Interviewer: The target is deoxyhypusine synthase from unclassified Candidatus Micrarchaeota, with the sequence MSMQIKPFDAKSSDITSIISGFSAMGGTARELHAGCRLALDMVRDDECTRLLSISGPAVAIGLKKLFIYSVNKGWFGTIITSGANIVHDLVDAHGGRHYIAQPGEPDALFRKKNFGRIGNIVIDMNDFAKVERTLARVLAPLDGRQIGISELLDAIGAKLPKGSLLRACHDKKVKVYSPGFQDSMLGLHLIFARKKPVIDAISDMPSLANKIYDSKRIGALMLGGGIPKHFAMGSTVLKEGLDYAVNITTGVEYDSSLSGAGLSEGISWKKVKGKYATIHGDYSILFPLLYTYLSANLK

The starting minibinder is MSFEELFYRVLRIAYEVMKNMPLSDDVEEAKRQIKDNLDIDVTDYETRAVIRLYQIFGSDEFIDFFDSLFGR

Designer: All structures and outcomes here are computed predictions, and none has been checked by experiment.

Interviewer: What happens on changing the binder's tyrosine 8 to aspartate, in helix 1?

Designer: Predicted binding is weaker. Tyr8 rests against the target's Ile202, and the mutant has no reliable bound pose. A short, charged side chain probably suits that greasy neighbour poorly.

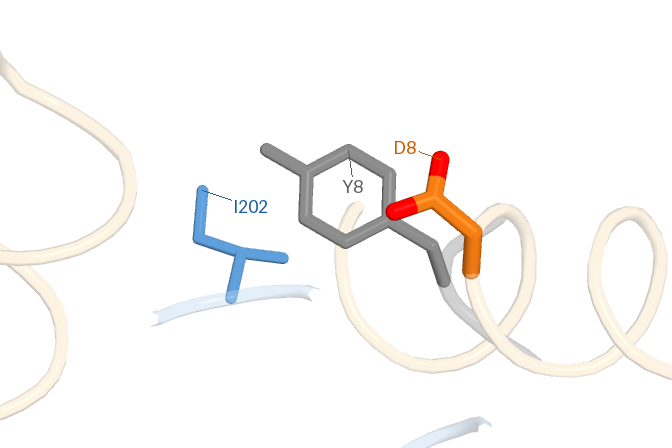
Tyrosine 8 to aspartate, with the old side chain gray, the new one orange and the target's Ile202 blue. Only one of the repeated predictions is pictured each time, with dashes for its possible hydrogen bonds; the discussion ignores those that don't recur across predictions.

Interviewer: And phenylalanine 3 to tyrosine, in the same helix?

Designer: The predicted effect is negative. Phe3 lies against the target's Ala209, Asn210, Tyr213 and Leu238. The mutant's placement is uncertain, but the added hydroxyl may be awkward to bury there.

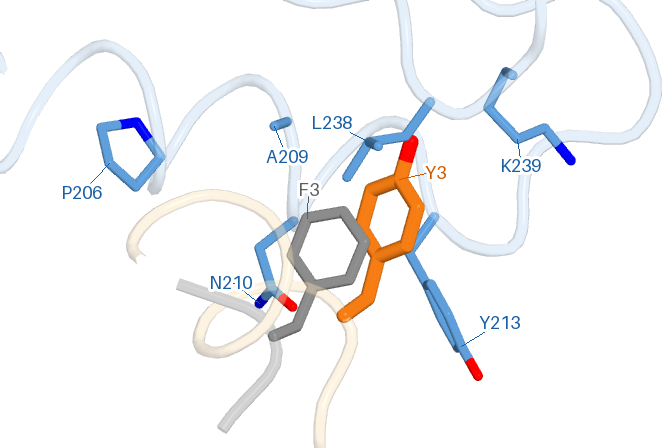
Phenylalanine 3 to tyrosine, near the target's Ala209, Asn210, Tyr213 and Leu238.

Interviewer: What about phenylalanine 7 to leucine with isoleucine 56 to arginine?

Designer: The modelled interface deteriorates sharply. In the parent, Phe7 on helix 1 nestles among target residues including Met205, Val237 and Leu238, while Ile56 on helix 3 touches the target's Met233. No dependable pose emerges, and the lost ring, the new charge or both could be responsible.

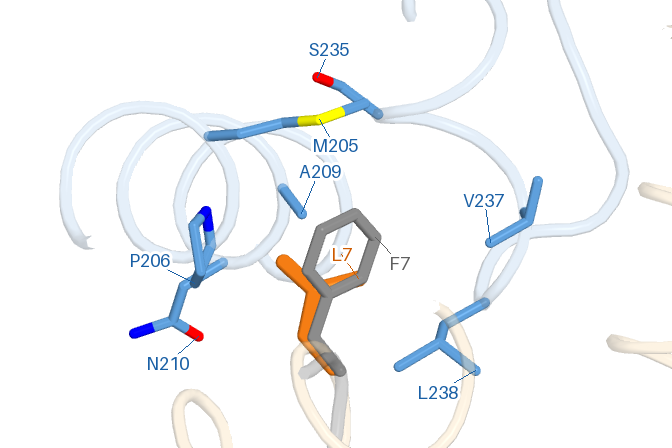
Phenylalanine 7 to leucine, laid onto the parent's pose, with the target's Met205, Val237 and Leu238.

Interviewer: How about phenylalanine 3 to methionine plus glutamate 4 to tryptophan?

Designer: The modelled interaction gets weaker. This removes both the Phe3 ring and a glutamate that touches the target's Pro206 and hydrogen-bonds to its Asn210. The mutant cannot be placed with confidence, and the two effects cannot be separated here.

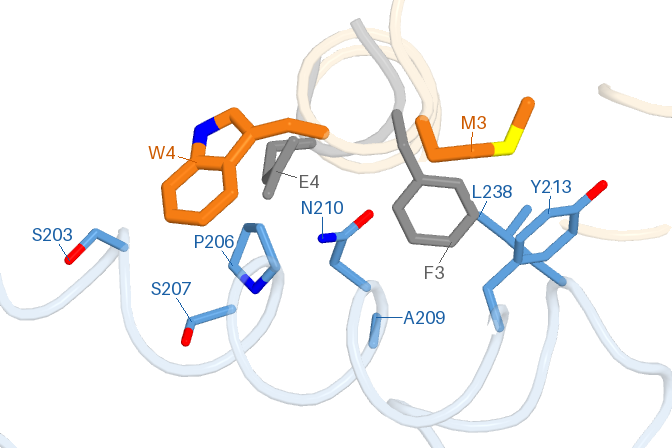
Phenylalanine 3 to methionine and glutamate 4 to tryptophan, near the target's Pro206, Asn210 and Tyr213.

Interviewer: What does tyrosine 8 to leucine do?

Designer: The modelled interface improves. Leu8 keeps the contact with the target's Ile202 and also reaches its Pro206, suggesting that a compact hydrophobic side chain fits this nonpolar patch better. This mutant becomes the parent.

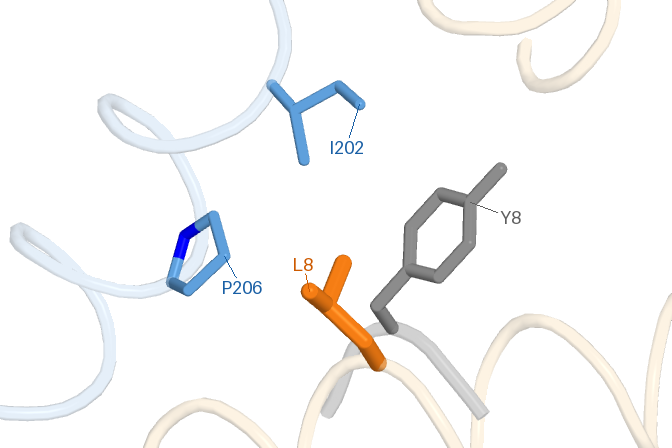
Tyrosine 8 to leucine, beside the target's Ile202 and Pro206.

Interviewer: And isoleucine 56 to tryptophan?

Designer: Predicted binding is stronger. Isoleucine touches the target's Met233 and Trp269, whereas tryptophan lies along its Thr236, Val237, Glu240 and Gly241. The broad ring probably covers surface that isoleucine cannot reach. The binder's Leu11 also comes to meet the target's Met205. The edit is kept.

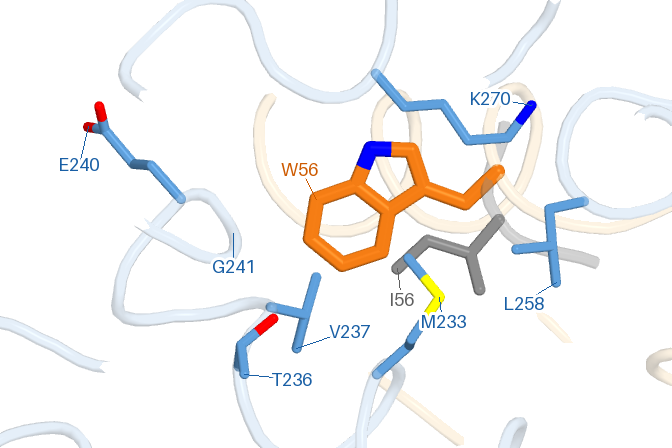
Isoleucine 56 to tryptophan, with the target's Met233, Thr236, Val237, Glu240 and Gly241.

Interviewer: What comes of combining arginine 48 to lysine, glutamine 55 to isoleucine and serine 68 to alanine?

Designer: The predicted effect is positive. On helix 3, Arg48 and Gln55 have no lasting partners, but Lys48 meets the target's Trp269 and Ile55 its Lys270. On helix 4, Ser68 only grazes the target's Gln182 and Ile227, while the Ala68 backbone hydrogen-bonds to that glutamine. Any of these could contribute, and all three edits carry forward.

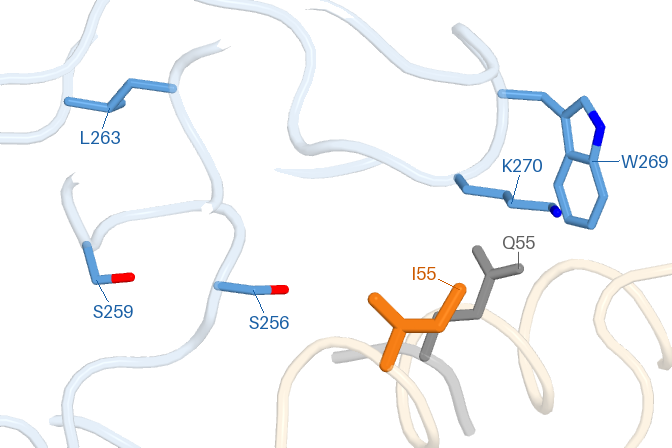
Glutamine 55 to isoleucine, near the target's Leu263, Trp269 and Lys270.

Interviewer: What about tryptophan 56 to serine?

Designer: The modelled interaction gets weaker. In this parent the ring spans the target's Met233, Thr236, Val237, Glu240 and Gly241. Serine holds on to none of them, presumably because it is too short. Trp56 stays.

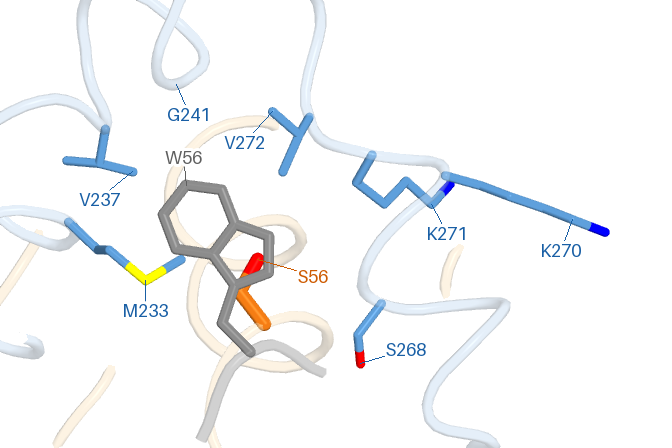
Tryptophan 56 to serine, with the target's Met233, Val237 and Gly241.

Interviewer: And valine 17 to alanine, in helix 1?

Designer: Predicted binding is essentially unchanged. Neither side chain consistently touches the target. Elsewhere, the binder's Glu61 gains a hydrogen bond to the target's His230, while Ala68 loses its bond to the target's Gln182. The parent retains valine.

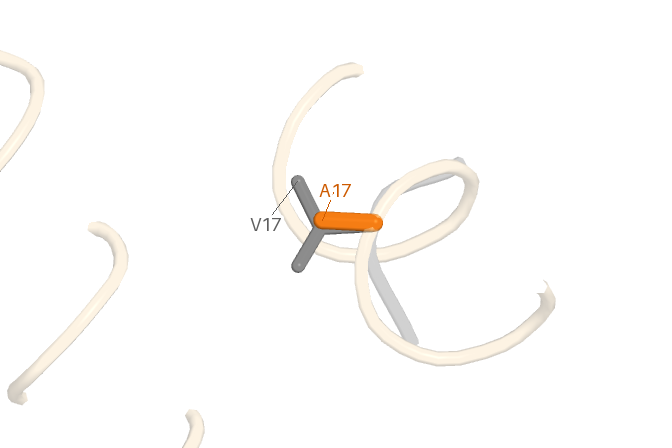
Valine 17 to alanine, with no target residue near enough to draw.

Interviewer: How does leucine 11 to alanine fare?

Designer: The predicted effect is strongly negative. Leu11, on helix 1, leans on the target's Met205, and with alanine no convincing pose is found. That contact alone hardly explains so large a loss; the leucine may also support the binder's own fold.

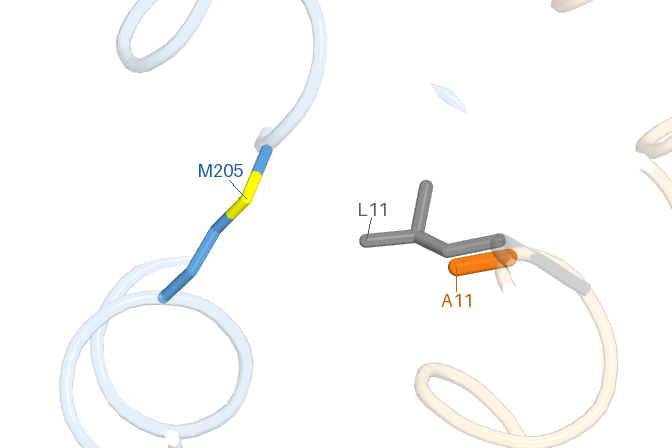
Leucine 11 to alanine, beside the target's Met205.

Interviewer: What about phenylalanine 65 to tryptophan, in helix 4?

Designer: The modelled interface deteriorates. Both rings touch the target's Met205, Ile227, His230 and Phe231, and the binder's Ile55 and Ala68 even gain contacts with the target's Leu263 and Ile227, respectively. The contacts do not explain the loss, though the larger ring may fit less comfortably.

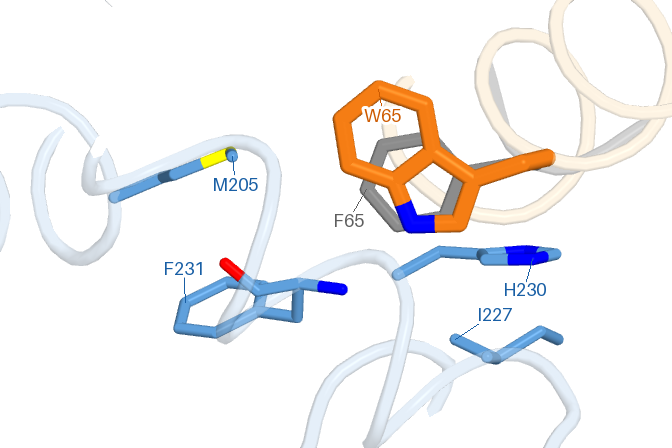
Phenylalanine 65 to tryptophan, among the target's Met205, Ile227, His230 and Phe231.

Interviewer: And tryptophan 56 to arginine?

Designer: Predicted binding is weaker. Arginine hydrogen-bonds to the backbone of the target's Glu240 but gives up the ring's packing, and the bond from Ala68 to the target's Gln182 disappears. Together with isoleucine and serine, this suggests that the site rewards a broad, flat side chain.

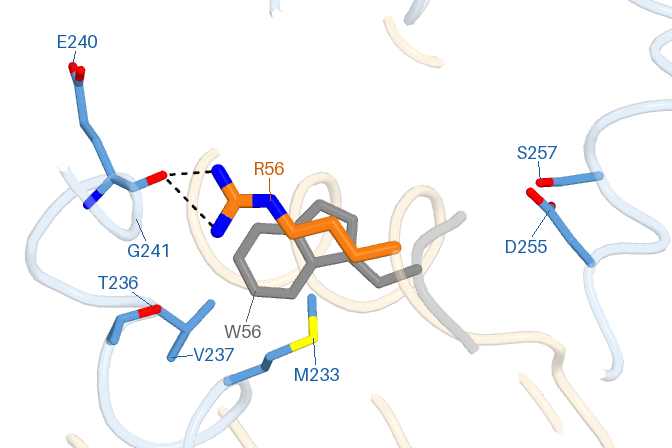
Tryptophan 56 to arginine, near the target's Met233, Val237 and Glu240.

Interviewer: What does leucine 69 to proline do?

Designer: The modelled interaction gets much weaker. Leu69 sits against the target's Pro179 and Phe231, and the mutant has no trustworthy pose. Proline lacks both leucine's reach and a backbone amide hydrogen, so it may lose that packing and distort helix 4.

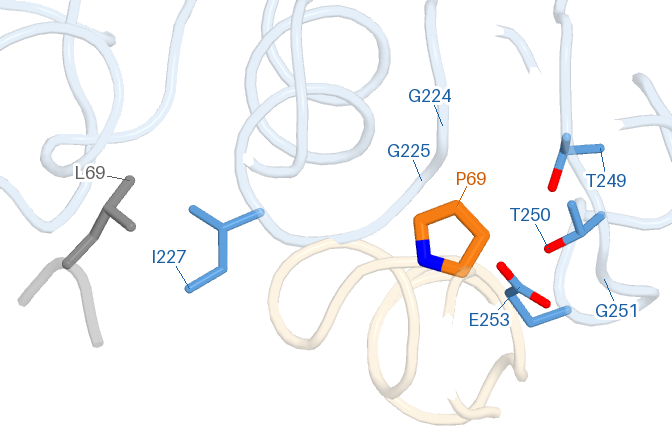
Leucine 69 to proline, laid onto the parent's pose, with the target's Gly224, Gly225 and Ile227.

Interviewer: How about phenylalanine 3 to methionine on its own?

Designer: Predicted binding is far weaker. Methionine still touches the target's Asn210, Tyr213 and Leu238 but loses its Ala209, and the binder's Glu4 no longer hydrogen-bonds to that asparagine. Since tyrosine also does poorly, the site seems to prefer a rigid, wholly nonpolar ring.

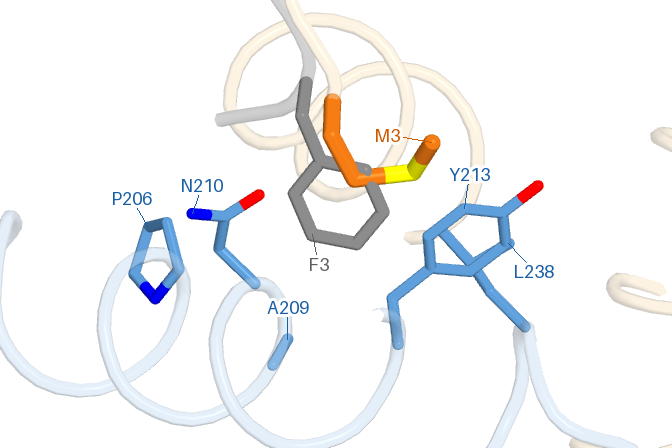
Phenylalanine 3 to methionine, with the target's Ala209, Asn210, Tyr213 and Leu238.

Interviewer: And phenylalanine 66 to tyrosine with aspartate 67 to glutamate?

Designer: The predicted effect is positive. Neither helix 4 position makes a persistent target contact before or after, so the contacts offer no explanation. Glutamate generally favors helices more than aspartate does, but neither edit can be credited alone. Both join the parent.

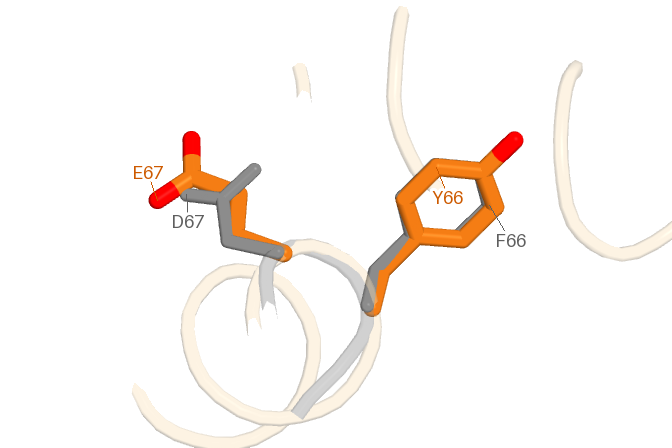
Phenylalanine 66 to tyrosine and aspartate 67 to glutamate, with no target residue near enough to draw.

Interviewer: What happens with phenylalanine 65 to arginine?

Designer: The modelled interface deteriorates greatly. Arginine keeps the target's Ile227 and His230 but loses its Met205 and Phe231, although the binder's Phe57 gains the target's Met233. A charge is probably costly in this largely hydrophobic site. Phe65 stays.

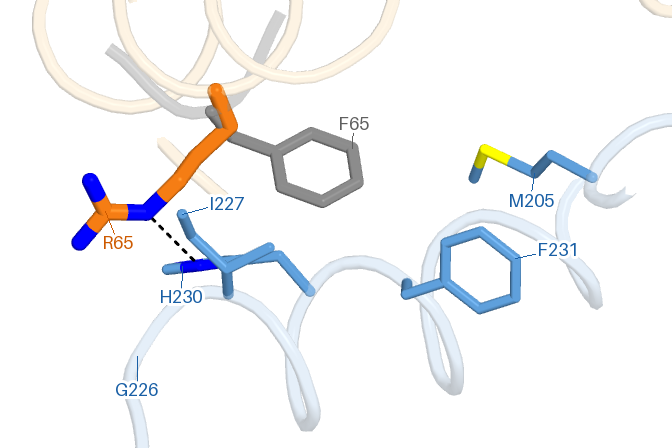
Phenylalanine 65 to arginine, among the target's Met205, Ile227, His230 and Phe231.

Interviewer: And phenylalanine 7 to tyrosine with tryptophan 56 to serine?

Designer: Predicted binding is much weaker. In the parent, Phe7 fits between the target's stretches from Met205 to Ala209 and Gly234 to Leu238, while Trp56 adds to its packing a hydrogen bond with the backbone of the target's Lys270. The mutant's pose is unresolved. Ser56 alone is unfavorable in an earlier parent, and a buried hydroxyl at position 7 may add to the cost.

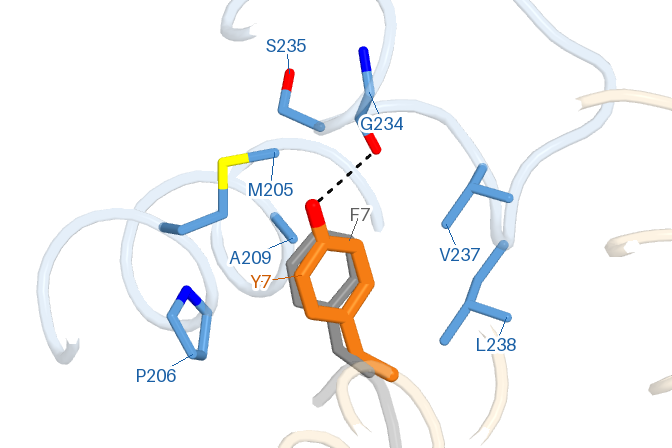
Phenylalanine 7 to tyrosine, near the target's Met205, Ala209, Gly234 and Leu238.

Interviewer: Which design comes out best overall?

Designer: The one carrying Leu8, Lys48, Ile55, Trp56, Tyr66, Glu67 and Ala68. Its predicted binding is far stronger than the starting design's, and its interface is modelled with confidence. Its sequence is MSFEELFLRVLRIAYEVMKNMPLSDDVEEAKRQIKDNLDIDVTDYETKAVIRLYIWFGSDEFIDFYEALFGR

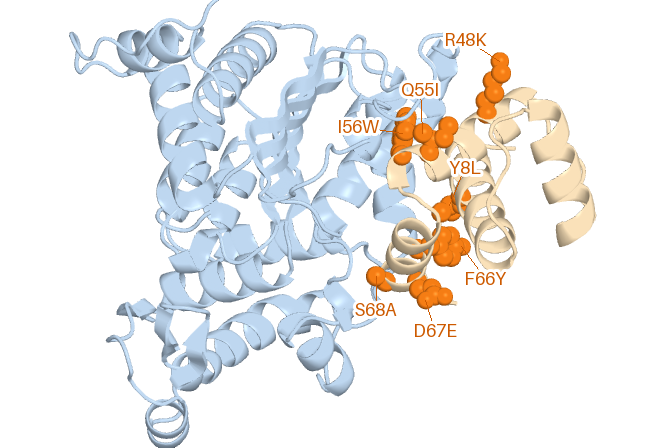
The final complex, with the target pale blue, the binder pale orange and side chains that differ from the start as orange spheres.

Interviewer: What does this target want from a binder?

Designer: The predictions favor a closely fitted hydrophobic face. On helix 1, that means phenylalanines at 3 and 7 against the target's Ala209 and Leu238, and leucines at 8 and 11 against its Ile202 and Met205. Helix 3 does best with tryptophan at 56, over the target's Val237 and Glu240, and helix 4 with phenylalanine at 65 and leucine at 69, around the target's Phe231.

Polar links accompany that face in the model: the binder's Glu4 hydrogen-bonds to the target's Asn210, and the binder's Asp25 and Arg52 form salt bridges with the target's Lys270 and Glu240, though no mutant isolates their value.

The predictions disfavor charge at binder positions 8, 56 and 65, small side chains at 11 and 56, and proline at 69. Even similar residues, such as tyrosine or methionine at 3 and tryptophan at 65, weaken predicted binding, so shape appears to matter alongside hydrophobicity.